Mutating a minibinder against Wellingtonvirus dihydrofolate reductase

The target is Wellingtonvirus dihydrofolate reductase: MKITVIAAVDNQWGLGKDNKLAWRLPRDFQWFKEQTMGKMVVMGRKTFESIGSKPLPNRRNWVITRDSRNVVPAQGTEYGVGIITKPDELLLIADSWKEKEVVIIGGAEVYEMFLEHADRILITHVDTEIEGGADAVFPQFDRNLYNQRSLLHVPADDKHAHDFTVVEYTKK

Starting binder: QDEKIEPGKGVDLFLAMRFYADSPYMQLLFEAIMSLSKNKLKKAAKEVSKDEKEGKESIEHMIRIYKDNPKIVKILKEYLQ

Predicted complex (target, then binder):
């Protein structure tokens, strides 16, 4: 079973800021779909709420939370959402279901839980700084312990206000 | 008059747009909300609502995302009739 962490960050490894548009990157949206479709995806409760408490289609959705009563899926979608309270629980479930890959899709606390277990880390590096600083940052890790490979570079254009580069980090 | 709408707290627009890349209707609605323009949101919702199934389902989904924003919800509900 492979554990993949996927995130997008600014030049300060900032993940985002409430009430502000950070960036709009249609090619990164397509990249995210390509990396998650048909797979088990894992997110925190706040991330799940920010998408309307409805599971992403065509992916097996799992929400990690300290209190399962705080996760209320949209009516009629309850069976499409797994709820867990500990990272070890999730890994056992993924193994028992014979999941080939688990994709950790955020937010910051969930990245922190799984980063040391990640077989690869896929980071969209957006060439900008979030105005006023991000509310959360991607967890620090020693990049010298990782091979880095550029998978995709998209220059700014009429649909992308910022250059971005997708980098794959894999342990040496 | 084009009143400013504010998206409010609790919604990460980038994350939501990233997650719904496959839905042109969701993208149009998010773009309209990002413009902070009431008139642009009305125009997008009117266009999206022409599709009685996927379009209106997208409007309902957007209402769930912005449930704590009564101005956005009021606008979107006008196009579910």

All structures and binding outcomes here are computed predictions, not measurements.

The first mutant takes binder Arg18 to Ser. All told, it is predicted to bind more weakly. In helix 1, the arginine forms a salt bridge with target Asp28, hydrogen-bonds to target Thr124 and lies against target Phe29 and Phe32. Serine has neither the reach nor the charge, which may be why no reliable complex emerges. The starting design remains the baseline.

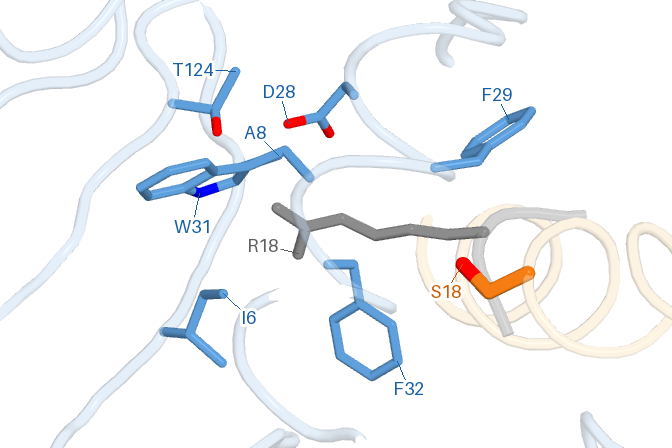
Arg18 to Ser near target Asp28, Phe29, Phe32 and Thr124, with the old side chain gray, the new orange and target residues blue. The close-ups each come from a single predicted structure, whose polar contacts are dashed; the discussion ignores those that don't recur across predictions.

In the Gly8 to Leu mutant, the modelled interaction is weakened. This binder loop glycine only grazes target Asn19, so contacts do not explain why the mutant cannot be placed reliably. The loop may need glycine's backbone freedom, and Gly8 stays.

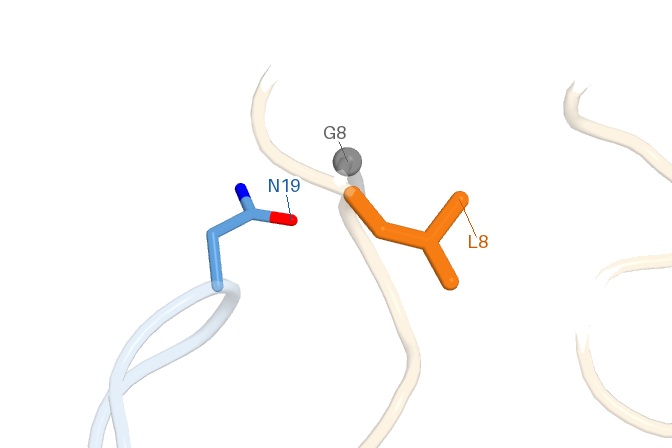
Gly8 to Leu beside target Asn19.

The binder is changed by Phe14 to Gln and Met34 to Glu, and predicted binding improves. In helix 1, Phe14 rests against target Ala8, Trp23 and Phe29, whereas Gln14 meets target Gly16 and Trp23 and hydrogen-bonds to the backbone of target Ala22 and Trp23. In helix 2, Glu34 keeps methionine's contact with target Leu21 and adds a hydrogen bond to its backbone. This stretch of backbone seems to suit polar partners, though the binder also shifts and neither mutation is isolated. Both enter the baseline.

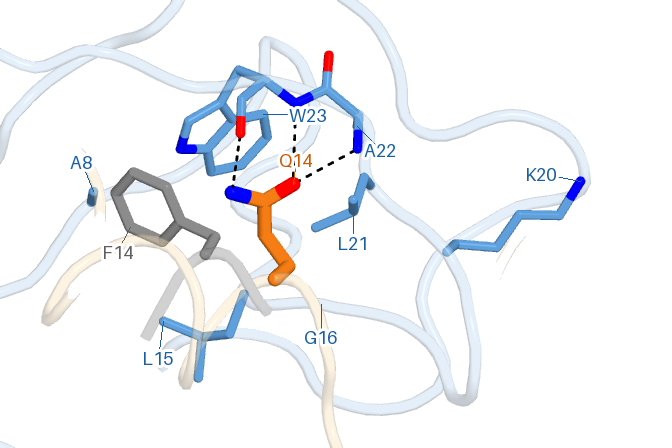
Phe14 to Gln among target Gly16, Leu21, Ala22 and Trp23.

Note on Asp22 to Ala with His61 to Phe: the pair greatly weakens predicted affinity. It removes the binder loop's salt bridge to target Lys33 and a hydrogen bond from helix 4 to the backbone of target Ile51. No dependable bound arrangement remains. Either polar link could be the important one, and both mutations are dropped.

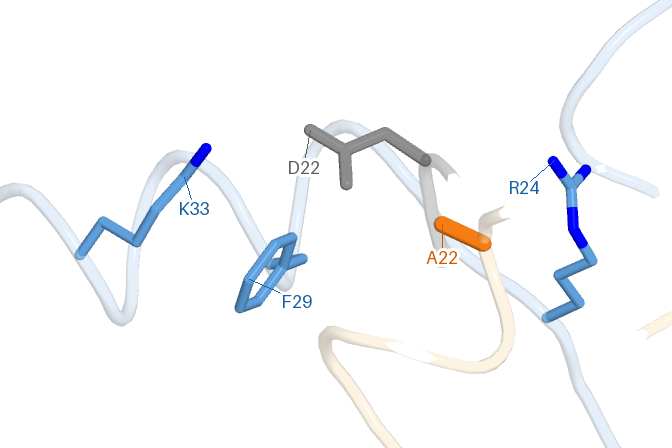
Asp22 to Ala, laid onto the earlier design's pose, with target Arg24, Phe29 and Lys33.

If the binder carries Arg18 to Trp, it is expected to bind less strongly. Tryptophan contacts target Phe29 and Phe32, but offers target Asp28 only a hydrogen bond in place of the salt bridge. Binder links to target Arg24 and Glu49 also disappear. Together with the serine result, this suggests that bulk cannot replace the positive charge. Arg18 stays.

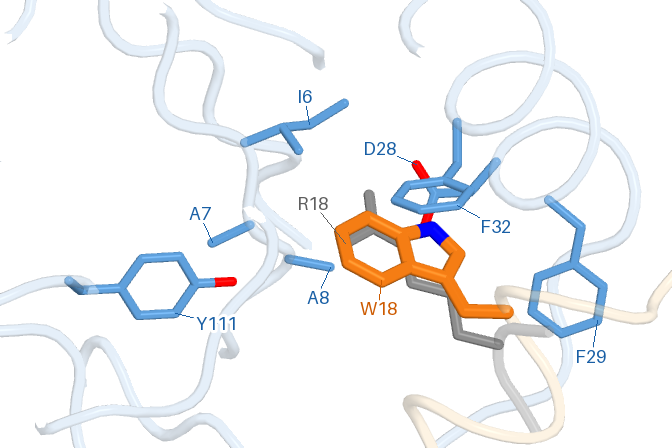
Arg18 to Trp near target Asp28, Phe29 and Phe32.

The mutant combining Ala21 to Phe and Gln27 to Asp is predicted to bind more weakly. The backbone of binder loop residue Ala21 and helix 2 residue Gln27 both hydrogen-bond to target Arg24. Their replacements merely brush target Phe29 and Arg24, respectively, and binder Tyr20 and Glu34 lose their bonds to the target backbone. The two effects cannot be separated, and the baseline holds.

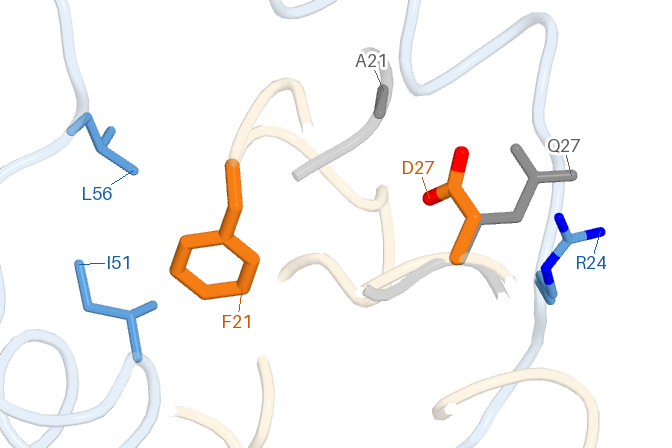
Ala21 to Phe and Gln27 to Asp, with the old binder laid onto the new pose, near target Arg24, Ile51 and Leu56.

With Phe30 to Tyr and Glu34 to Leu, both in helix 2, the computed interaction is roughly preserved. Leu34 still touches target Leu21 but loses the hydrogen bond. Tyr30 gains one to the backbone of target Ser50, whereas phenylalanine hardly reaches the target. Gain and loss may cancel, and neither mutation is kept.

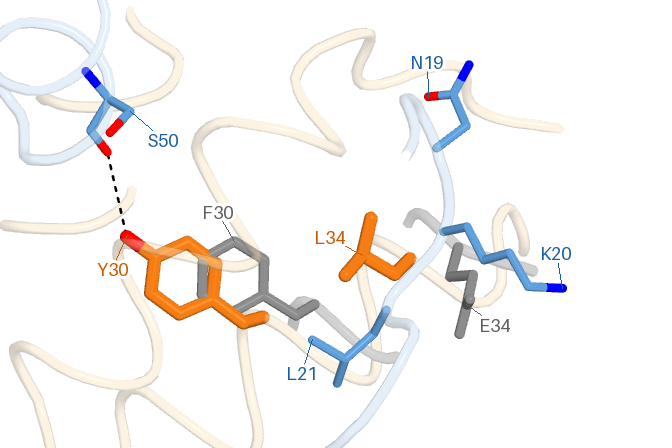
Glu34 to Leu and Phe30 to Tyr near target Lys20, Leu21 and Ser50.

The binder is changed by Pro7 to Leu, with little net effect on predicted binding. The loop proline leans on target Asn19, while leucine finds no lasting partner. That contact appears dispensable, although small rearrangements at binder Arg18 and Phe19 may compensate. Pro7 stays.

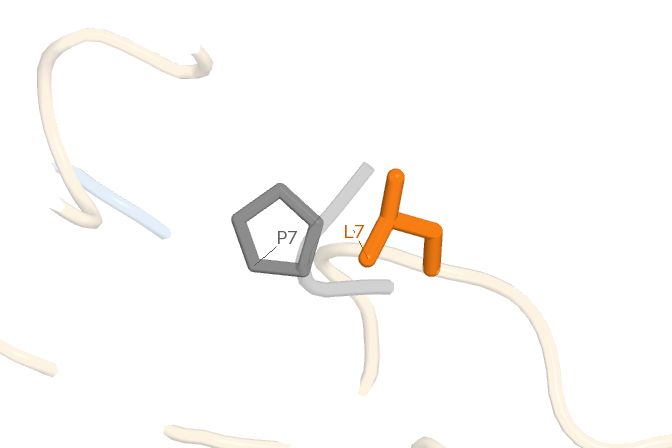
Pro7 to Leu, with the old binder laid onto the new pose and no target residue close enough to draw.

Note on Tyr20 to Phe with Ile65 to Leu: predicted affinity is left about as is. Without the hydroxyl, position 20 in helix 1 trades a hydrogen bond to the backbone of target Ile51 for nonpolar contact with that residue. Position 65 in helix 4 remains at the fringe of target Glu49 and Ser50. The hydrogen bond looks replaceable, but the baseline is unchanged.

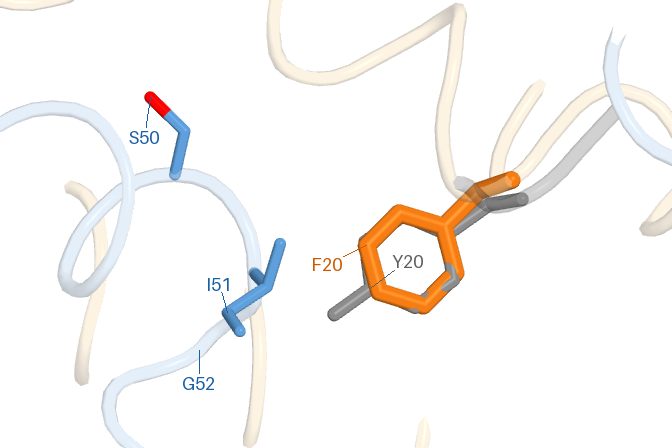
Tyr20 to Phe beside target Ser50, Ile51 and Gly52.

Given Gln14 to Tyr, the binder is expected to bind less strongly. The ring meets target Leu21, Trp23 and Phe29 and hydrogen-bonds to target Asp28, but the bonds to the backbone of target Ala22 and Trp23 vanish and the binder shifts. As the earlier phenylalanine also suggests, an amide probably fits here better than an aromatic ring. Gln14 stays.

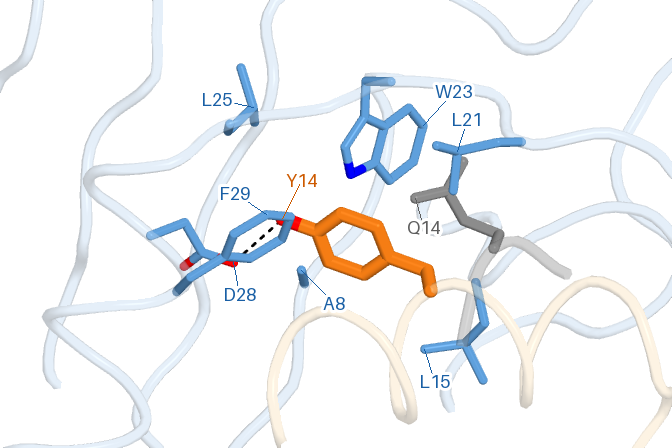
Gln14 to Tyr among target Leu21, Trp23, Asp28 and Phe29.

All told, the Ile65 to Lys mutant is predicted to bind far more weakly. Isoleucine only skims the target from Glu49 to Gly52, yet lysine leaves no credible complex. Lost contacts alone do not explain this. Since leucine is tolerated, a charge here may be costly to bury or may disturb helix 4. Ile65 stays.

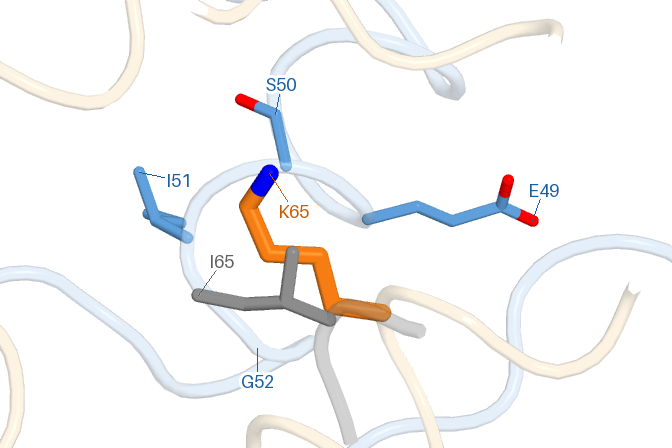
Ile65 to Lys near target Glu49, Ser50, Ile51 and Gly52.

With Asp12 to Asn and Ala21 to Ser, both in binder loops, the modelled interaction is essentially preserved. Asn12 settles against target Gly16, which aspartate only grazes. Ser21 touches target Phe29, giving up alanine's contact with target Pro26 and its backbone bond to target Arg24. The exchanges seem to balance, and neither is carried forward.

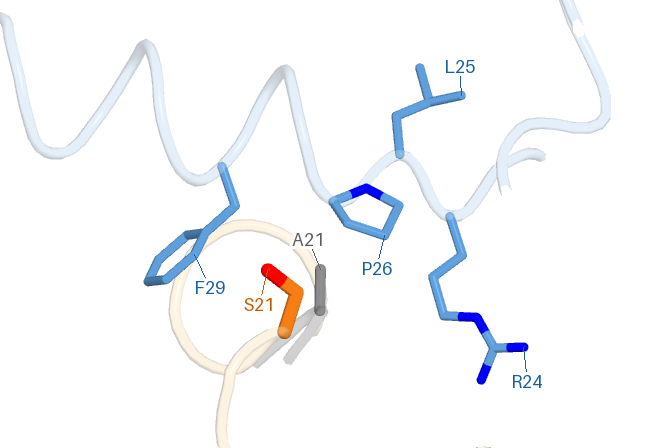
Ala21 to Ser near target Arg24, Pro26 and Phe29.

The binder is changed by Pro7 to Glu, and predicted binding stays about level. Glutamate contacts target Asn19 as proline does, with no salt bridge to show for its charge. This loop position again looks permissive, and the baseline keeps proline.

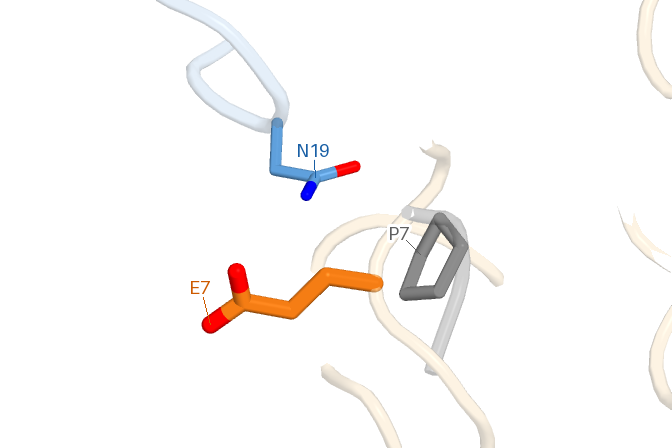
Pro7 to Glu beside target Asn19.

Note on Ala21 to Gly: it greatly improves predicted affinity. Glycine itself loses the contacts with target Arg24 and Pro26 and scarcely reaches target Phe29. Nearby, however, binder Met17 gains contact with target Phe29, and binder Arg18 meets target Ala7 and hydrogen-bonds to target Thr124, although some neighboring contacts lapse. Glycine may let the loop turn so that helix 1 seats better, a freedom that alanine, serine and phenylalanine lack. Gly21 joins the baseline.

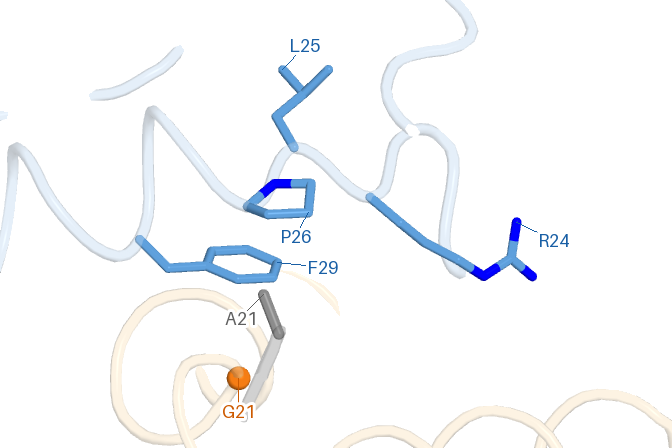
Ala21 to Gly near target Arg24, Pro26 and Phe29.

If helix 4 carries Arg64 to Phe and Ile65 to Phe, the binder is expected to bind about as strongly. Position 64 keeps target Gly52 and exchanges target Ala74 for Ile51, while position 65 keeps target Ile51 and loses target Ser50. This edge apparently accepts aromatic rings without rewarding them. Neither is kept.

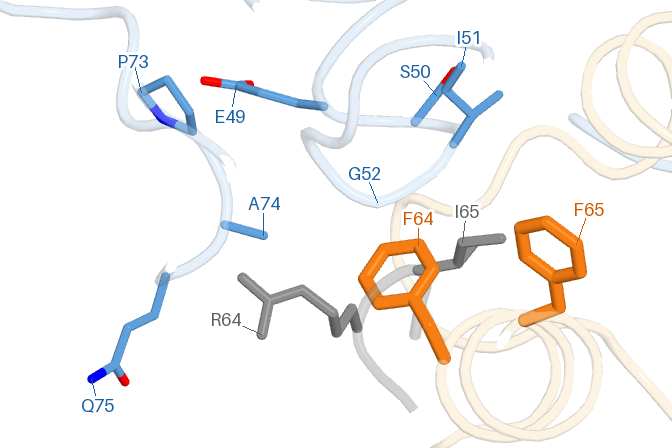
Arg64 to Phe and Ile65 to Phe near target Ser50, Ile51, Gly52 and Ala74.

The mutant combining Tyr20 to Leu and Met62 to Ile is predicted to bind more strongly. In this baseline, Tyr20 contacts target Ile51 and Leu56 and hydrogen-bonds to the backbone of target Lys54 and Pro55. Leucine retains only the Ile51 contact, and position 62 in helix 4 has no persistent target partner before or after. The contacts do not explain the gain, which could involve packing within the binder. Both mutations are kept.

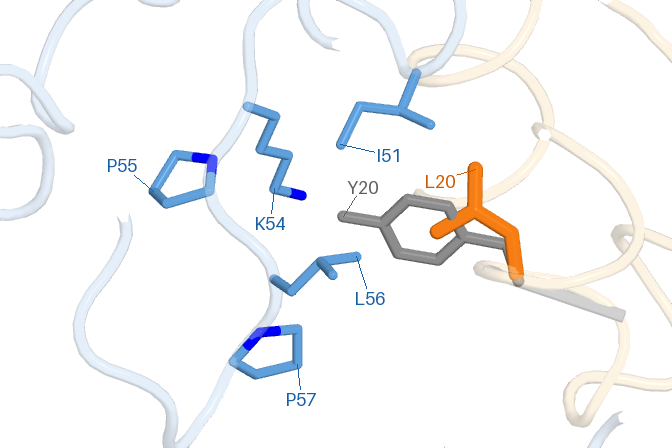
Tyr20 to Leu near target Ile51, Lys54, Pro55 and Leu56.

The best design overall carries Phe14 to Gln, Tyr20 to Leu, Ala21 to Gly, Met34 to Glu and Met62 to Ile. Its interface is modelled with confidence, and its predicted binding is far better than the starting design's.

Final binder: QDEKIEPGKGVDLQLAMRFLGDSPYMQLLFEAIESLSKNKLKKAAKEVSKDEKEGKESIEHIIRIYKDNPKIVKILKEYLQ

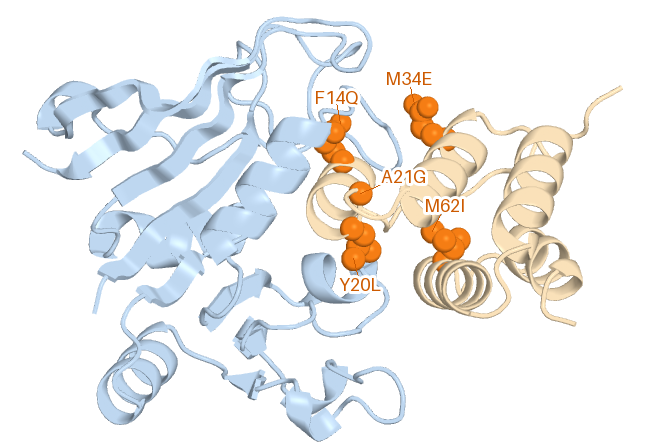
The whole final complex, with the target pale blue, the binder pale orange and side chains that differ from the start as orange spheres.

The predictions favor an interface built on binder helix 1. Position 18 wants arginine to reach target Asp28 and Thr124, and position 14 wants an amide for the backbone of target Ala22 and Trp23. Binder Phe19, never varied, occupies the largely nonpolar patch of target Phe32, Thr47, Ile51, Leu56 and Ile105. Leucine is favored at binder position 20, at least alongside Ile62, and glycine strongly so at 21.

Around this core, the favored design pairs binder Asp22 with target Lys33 and binder Glu31 with target Arg24. Binder Glu34 and His61 bond to the backbone of target Leu21 and Ile51, respectively. Binder position 7 is forgiving, and 65 accepts several hydrophobic side chains. The predictions argue against serine or tryptophan at 18, an aromatic ring at 14, leucine at 8, lysine at 65, Phe21 combined with Asp27, and removing Asp22 and His61 together.